# Antibody substitutions at the interface with a SUI1 domain-containing protein

The target was a SUI1 domain-containing protein: MVDIDIQIPSAFDPFAEAKDSGAPGAKEYVHIRIQQRNGKKSLTTVQGLRKEFSYEKILKDLKKEFCCNGNVVQDKELGKVIQLQGDQRKNVSHFLVTAGVVKKDQIKIHGF

The starting antibody Fv, numbered sequentially along each chain, was: VH: QVQLVESGGGVVQPGRSLRLSCAASGFTGRTPSEHWVRQAPGKGLEWVAVIHIITDRTYSVDSVKGRFTISRDNSKNTLFLQMNSLRAEDTAVYYCAKVLFYRGRVAGLGVWGQGTTVTVSS VL: QSVLTQPPSVSAAPGQKVTISCSGSSSKFVDAPFSWYQQLPGTAPKLLIYDNNKRASGIPDRFSGSKSGTSTTLGITGLQTGDEADYYCGTFNEYSLTFVFGGGTKLTVL

Here is the predicted structure of the unmutated complex.
């Protein structure tokens, strides 16, 4: 299986459409985005979770709940970003609300 | 077989404190949140407080904010409600409940205890 | 008072059908999954319906649930005297991360 960390860093831009939503890492919002990869399944990214949360525990629960691959990456401008294989946007938004991580109106889901 | 058992209720004077406990047994998985719900005599159900297990964040109904604290002892699988500065209006049966998780969402309060009675009177 | 509105009481004879409504006051409830609870006299509440229309384990199929917009309905057919209880709707408020109940409906079986 291709290592997501190796395949993503140079080509990945979670904010390719950031101008429509304001500056990257905008306060008060968790951003959930979709990225289509060449010849591969799409990638869902989660950006803007509060720093005191354990991203690794959240990722572990997401992978178990949705039976998907995933990783936490560190971005110098965005901070930690959760990456999940496939279009998990709806699943992740529901999970984060159910787990008490964010309120529904603090989530912005981008793309289609 | 899953079970929730509340304890710690009693008769107390206004201004005093009580600590309710909810012991869980027979559960093999985690639930995303645990709740206290109360029912005053002759009245409907009132949600009181929640603890969200992953984040340890808590919320409570406005009428008890600053007076009641929900907490959990993970080693004993026990939920608590610390009730301070009790008032006559806090008189109720107190239930603990665990959520039913379905398809990524809270589907409801799936498991309930039998309740413990708190009476606040002079 | 409650943001979920239920009629205070309903009644019907044994064998008949009854419905109990639950209306949300906010459009934010359009996408929310609702649940229904039965409370027999002197007992703890128990879950009847979850996710709008799914019966909890052990609940007979004469209990049903439906939802349209911000309104949800509990249906009970073949009423029995043992169905005489208080019934509550509830939902998780995803905007406050808290739970909310309706005011309750007393069902009388005459």
């Amino acid at each position: 299986m291709v290592d997501i960390d190796i395949q993503i860093p140079s080509a990945f831009d979670p904010f390719a459409e950031a101008k429509d939503s304001g500056a990257p890492g905008a306060k008060e919002y968790v951003h959930i985005r979709i990225q289509q990869r060449n010849g591969k399944k799409s990638l869902t990214t989660v950006q803007g979770l509060r720093k005191e949360f354990s991203y690794e525990k959240i990722l572990k629960d997401l992978k178990k709940e949705f039976c998907c691959n995933g990783n936490v990456v560190q971005d110098k401008e965005l901070g930690k970003v959760i990456q999940l294989q496939g279009d998990q946007r709806k699943n992740v938004s529901h999970f984060l609300v159910t787990a008490g991580v964010v309120k529904k109106d603090q989530i912005k889901i981008h793309g289609f | 077989q899953v079970q929730l058992v509340e304890s710690g209720g009693g008769v107390v004077q206004p201004g005093r404190s009580l600590r309710l406990s909810c012991a869980a047994s027979g559960f093999t998985g985690r639930t995303p949140s645990e709740h206290w719900v109360r029912q005053a005599p002759g009245k409907g159900l009132e949600w009181v407080a929640v603890i969200h297990i992953i984040t340890d964040r808590t919320y409570s109904v406005d009428s008890v904010k600053g007076r009641f604290t929900i907490s959990r002892d993970n080693s004993k699988n026990t939920l608590f409600l610390q009730m301070n500065s009790l008032r006559a209006e806090d008189t109720a049966v107190y239930y603990c409940a665990k959520v039913l998780f379905y398809r990524g969402r809270v589907a409801g309060l799936g498991v309930w205890g039998q309740g413990t009675t708190v009476t606040v009177s002079s | 008072q409650s943001v979920l509105t239920q009629p205070p009481s309903v009644s019907a004879a044994p064998g008949q059908k009854v419905t109990i409504s639950c209306s949300g006051s906010s459009s934010k409830f359009v996408d929310a999954p609702f649940s229904w609870y039965q409370q027999l006299p002197g007992t703890a509440p128990k879950l009847l319906i979850y996710d709008n229309n799914k019966r909890a384990s052990g609940i007979p199929d004469r209990f049903s649930g439906s939802k349209s917009g911000t309104s949800t309905t509990l249906g009970i057919t073949g009423l029995q005297t043992g169905d005489e209880a208080d019934y509550y709707c509830g939902t998780f408020n995803e905007y406050s991360l808290t739970f909310v109940f309706g005011g309750g409906t007393k069902l009388t079986v005459l």

All structures and outcomes were computed predictions, not measurements.

## The light-chain CDR-L3 loop

The first candidate carried leucine in place of light-chain Phe92, which only grazed target Val97. The verdict was a predicted loss of binding against the starting design, which remained the reference. Leucine lay against target Val97 and Thr98, but the antibody shifted, and the heavy chain lost hydrogen bonds to target Thr98 and Val101. The aromatic ring may have helped to position the binding loops.

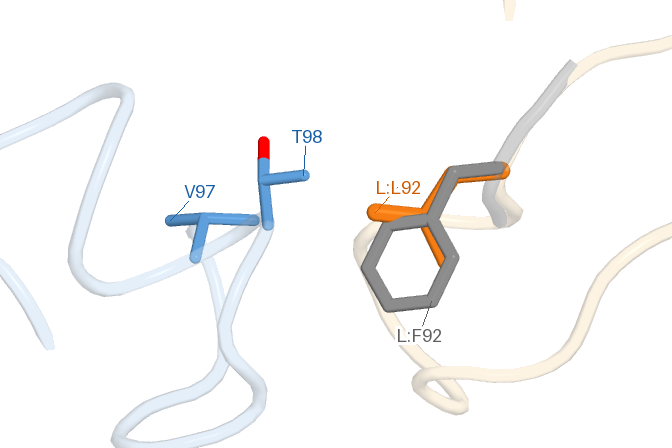
Leucine (orange) in place of light-chain Phe92 (gray), with target Val97 and Thr98 (blue) and the old binder laid onto the new pose. Here and below, any dashes link polar atoms that lie close in one sampled model; the description keeps to bonds found in a majority of the models.

Next came asparagine in place of light-chain Tyr95, which rested on target Lys104 and Asp105. With this substitution, binding was likely to be poorer than in the reference. Asparagine kept contact with Asp105 and hydrogen-bonded to its backbone, but no longer reached Lys104. The new bond apparently could not replace the broad surface of the ring.

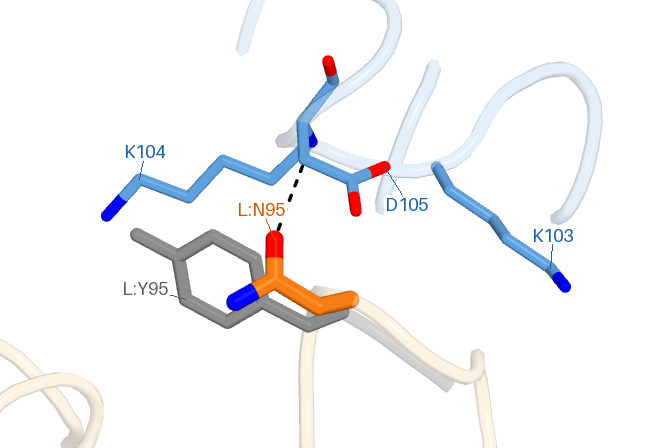
Asparagine in place of light-chain Tyr95, with target Lys103, Lys104 and Asp105.

Another candidate had tyrosine in place of light-chain Ser96, a residue in marginal contact with target Lys103. The antibody's modelled hold loosened. Tyrosine found no stable partner, the pose moved, and heavy-chain Arg57 lost its hydrogen bond to the backbone of target Val101. The added bulk seemed to disturb the fit without contributing a contact of its own.

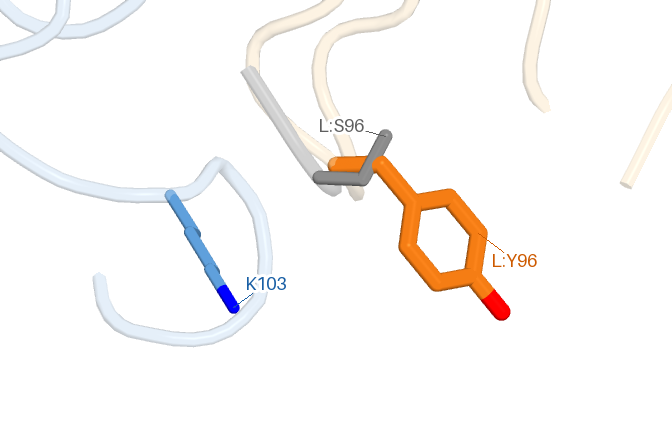
Tyrosine in place of light-chain Ser96, with target Lys103.

Arginine in place of light-chain Tyr95 again changed the residue lying against target Lys104 and Asp105. This was computed to be an affinity-reducing substitution, so the starting design stayed the reference. Arginine merely brushed target Lys103 and Asp105, and the antibody shifted. As with asparagine, lost ring packing was the likely cause, perhaps compounded by a positive charge near the target's lysines.

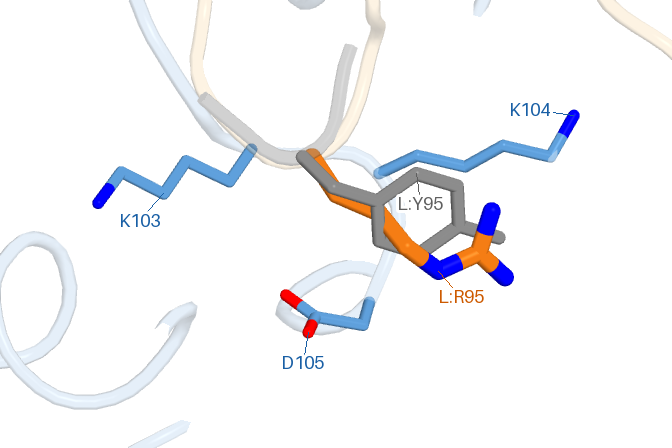
Arginine in place of light-chain Tyr95, with target Lys103, Lys104 and Asp105 and the old binder laid onto the new pose.

## Heavy-chain CDR-H2 and the target's helices

The next candidate put leucine in place of heavy-chain Ile54, which touched target Ala99. The verdict was a predicted gain, and this candidate became the reference. In a shifted pose, leucine kept Ala99 and also met Lys57, Ile58 and Phe95, all in target helices. Leucine has the same size as isoleucine but branches farther from the backbone, a shape that probably fitted this largely nonpolar surface better.

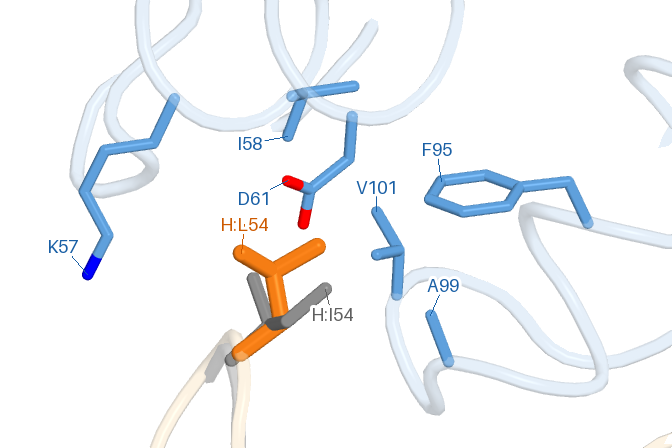
Leucine in place of heavy-chain Ile54, with target Lys57, Ile58, Asp61, Phe95, Ala99 and Val101.

## The light-chain side of the interface

Glutamate was then tried in place of light-chain Phe92, which in the new reference sat against target Val97. Binding was expected to be poorer. Glutamate only skimmed target Val97, Thr98 and Gly100, the pose moved, and the bond from heavy-chain Arg57 to target Val101 disappeared. Both a nonpolar and a charged replacement had now displaced the antibody, suggesting that the ring itself mattered.

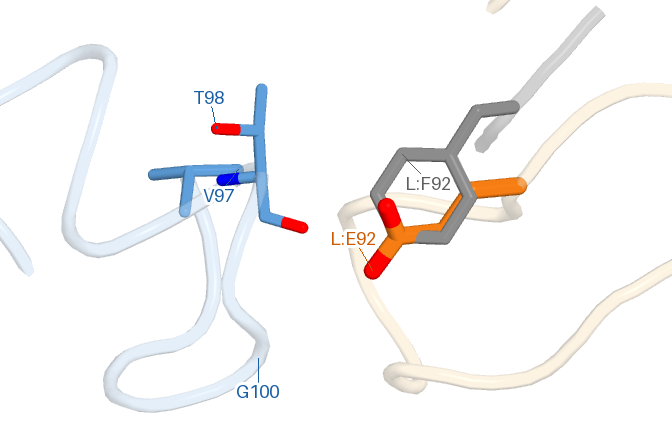
Glutamate in place of light-chain Phe92, with target Val97, Thr98 and Gly100.

Valine in place of light-chain Leu97 altered a side chain that contacted target Val97, Gly100, Val102 and Lys103. The predicted hold loosened greatly. The shorter residue kept only target Gly100 and Lys103, and elsewhere a salt bridge between heavy-chain Arg30 and target Glu65 was lost. Leucine's length was probably needed to reach the target's two valines.

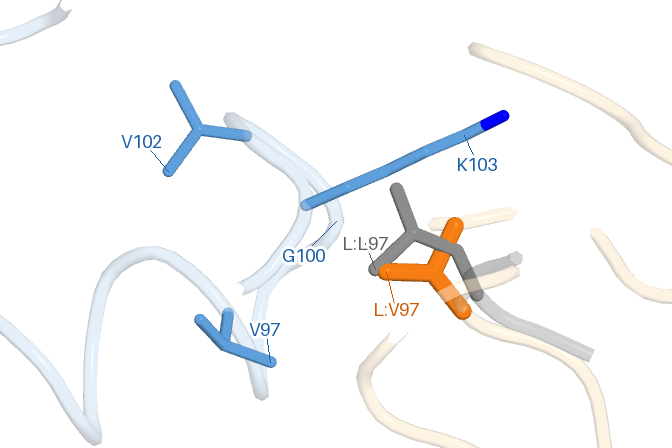
Valine in place of light-chain Leu97, with target Val97, Gly100, Val102 and Lys103.

In CDR-L1, histidine was placed in the position of light-chain Asp31, which formed a salt bridge with target Lys104. The substitution was roughly affinity-neutral in the prediction, and the reference was retained. Histidine scarcely touched the lysine. Heavy-chain Ile53 gained a backbone hydrogen bond to target Lys57, while heavy-chain Arg57 lost its bond to target Val101. The salt bridge may have been dispensable because light-chain Glu94 also paired with target Lys104.

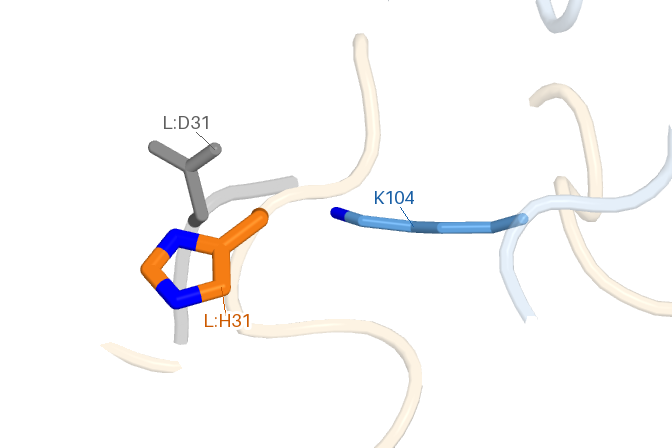
Histidine in place of light-chain Asp31, with target Lys104.

## The heavy-chain CDR-H2 and CDR-H3 loops

The following candidate had valine in place of heavy-chain Thr55, which lay against the target loop residues Phe53 and Val101. The computed verdict was a gain, and the substitution joined heavy-chain Leu54 in the reference. Valine kept both contacts and added target Ile58. Exchanging a hydroxyl for a methyl group preserved the shape and probably suited these hydrophobic neighbours better.

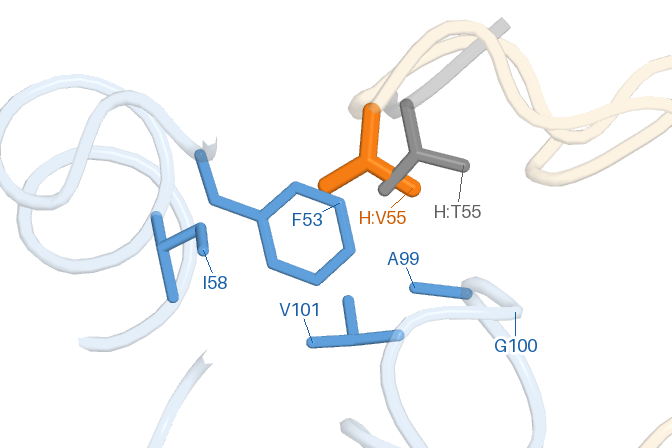
Valine in place of heavy-chain Thr55, with target Phe53, Ile58, Ala99, Gly100 and Val101.

In CDR-H3, valine was tried in place of heavy-chain Phe101, which touched target Glu65 and Thr98. Binding was predicted to be better, and this candidate became the reference. Valine retained only the contact with Thr98. Removing a large nonpolar ring from beside a carboxylate might have helped, but the contacts alone did not explain the gain.

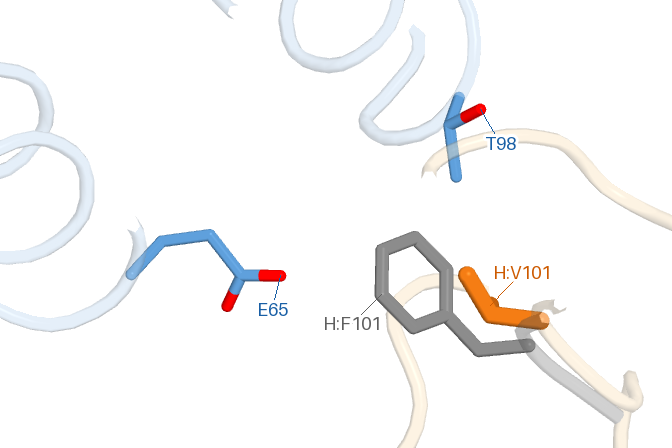
Valine in place of heavy-chain Phe101, with target Glu65 and Thr98.

Back in CDR-H2, phenylalanine in place of heavy-chain His52 changed the ring lying over target Ala99 and Gly100. The modelled hold was essentially unchanged, so histidine stayed. Phenylalanine covered the same residues, although heavy-chain Val55 lost contact with target Ile58, and heavy-chain Val101 and Val106 with target Thr98. Either flat ring appeared adequate here.

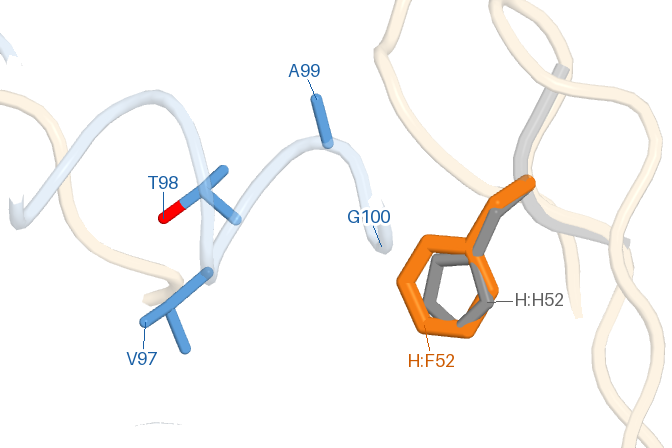
Phenylalanine in place of heavy-chain His52, with target Val97, Thr98, Ala99 and Gly100.

Leucine was next put in place of heavy-chain Arg57. The arginine leaned on target Phe53, hydrogen-bonded to the backbone of target Gly100 and Val101, and stood near the like charge of target Arg50. The substitution was predicted to be about affinity-neutral and was not kept. Leucine preserved only the Phe53 contact, so relief of charge repulsion may have offset the lost hydrogen bonds.

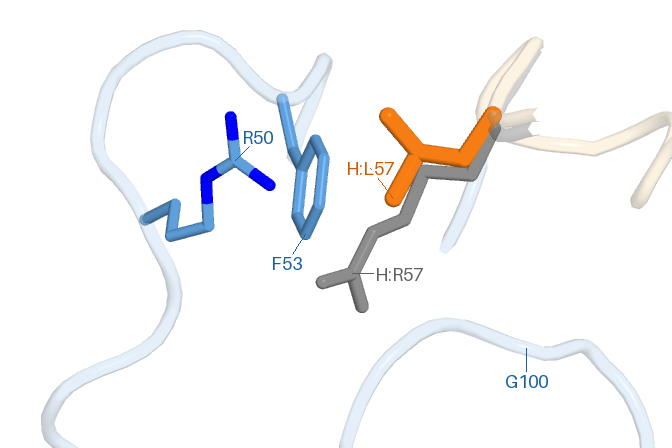
Leucine in place of heavy-chain Arg57, with target Arg50, Phe53 and Gly100 and the old binder laid onto the new pose.

Another candidate carried valine in place of heavy-chain Leu54, which nestled against target Lys57, Ile58 and Phe95. The verdict was a predicted loss, and leucine remained. Valine made a backbone hydrogen bond to target Lys57, but packed only against target Ala99, as isoleucine had. Both residues branch close to the backbone, which probably denied them leucine's reach.

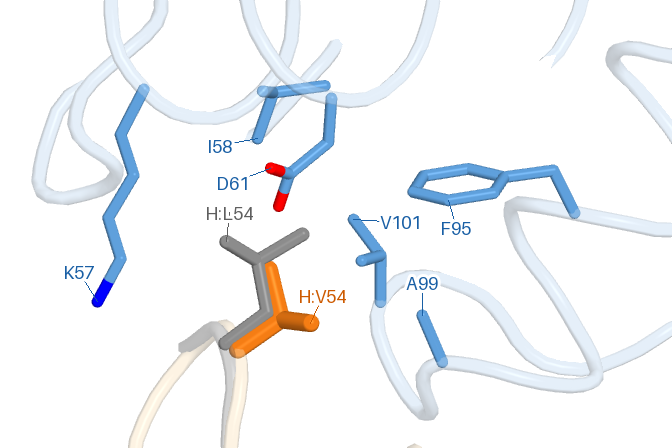
Valine in place of heavy-chain Leu54, with target Lys57, Ile58, Asp61, Phe95, Ala99 and Val101.

Aspartate was tried in place of heavy-chain Tyr59, which made only glancing contact with target Lys103. Binding was likely to be comparable, and the reference stood. Aspartate formed no lasting target contact, while heavy-chain Arg57 came near the like charge of that lysine. The position seemed too peripheral for a complementary charge to yield a salt bridge.

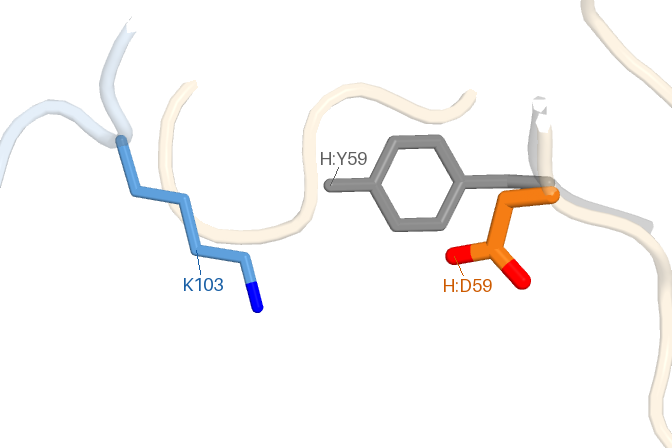
Aspartate in place of heavy-chain Tyr59, with target Lys103.

## The whole interface

The best candidate combined three heavy-chain substitutions: leucine in place of Ile54, valine in place of Thr55 and valine in place of Phe101. Its interface was modelled with confidence, and it was predicted to bind far better than the starting design.

Its sequence was: VH: QVQLVESGGGVVQPGRSLRLSCAASGFTGRTPSEHWVRQAPGKGLEWVAVIHILVDRTYSVDSVKGRFTISRDNSKNTLFLQMNSLRAEDTAVYYCAKVLVYRGRVAGLGVWGQGTTVTVSS VL: QSVLTQPPSVSAAPGQKVTISCSGSSSKFVDAPFSWYQQLPGTAPKLLIYDNNKRASGIPDRFSGSKSGTSTTLGITGLQTGDEADYYCGTFNEYSLTFVFGGGTKLTVL

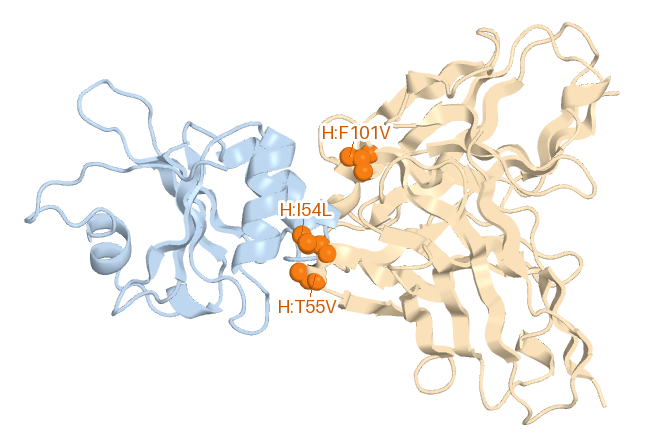
The final complex, with the target pale blue, the antibody pale orange and the side chains that differ from the start as orange spheres.

Against this target, the predictions favored well-fitted nonpolar side chains. These were leucine at heavy-chain 54 against the target's helices, valine at heavy-chain 55 against target Phe53, Ile58 and Val101, and leucine at light-chain 97 reaching target Val97 and Val102. They also preferred a compact valine at heavy-chain 101 beside target Thr98, and aromatic rings at light-chain 92 and 95. Light-chain Glu94 and heavy-chain Gly104 supplied polar bonds to target Lys104 and Thr98, respectively, although neither was varied.

Heavy-chain 52, 57 and 59 and light-chain 31 each tolerated the one alternative tried. The predictions argued against isoleucine or valine at heavy-chain 54, a bulky tyrosine at light-chain 96, removing either of those light-chain rings and, most strongly, shortening light-chain Leu97.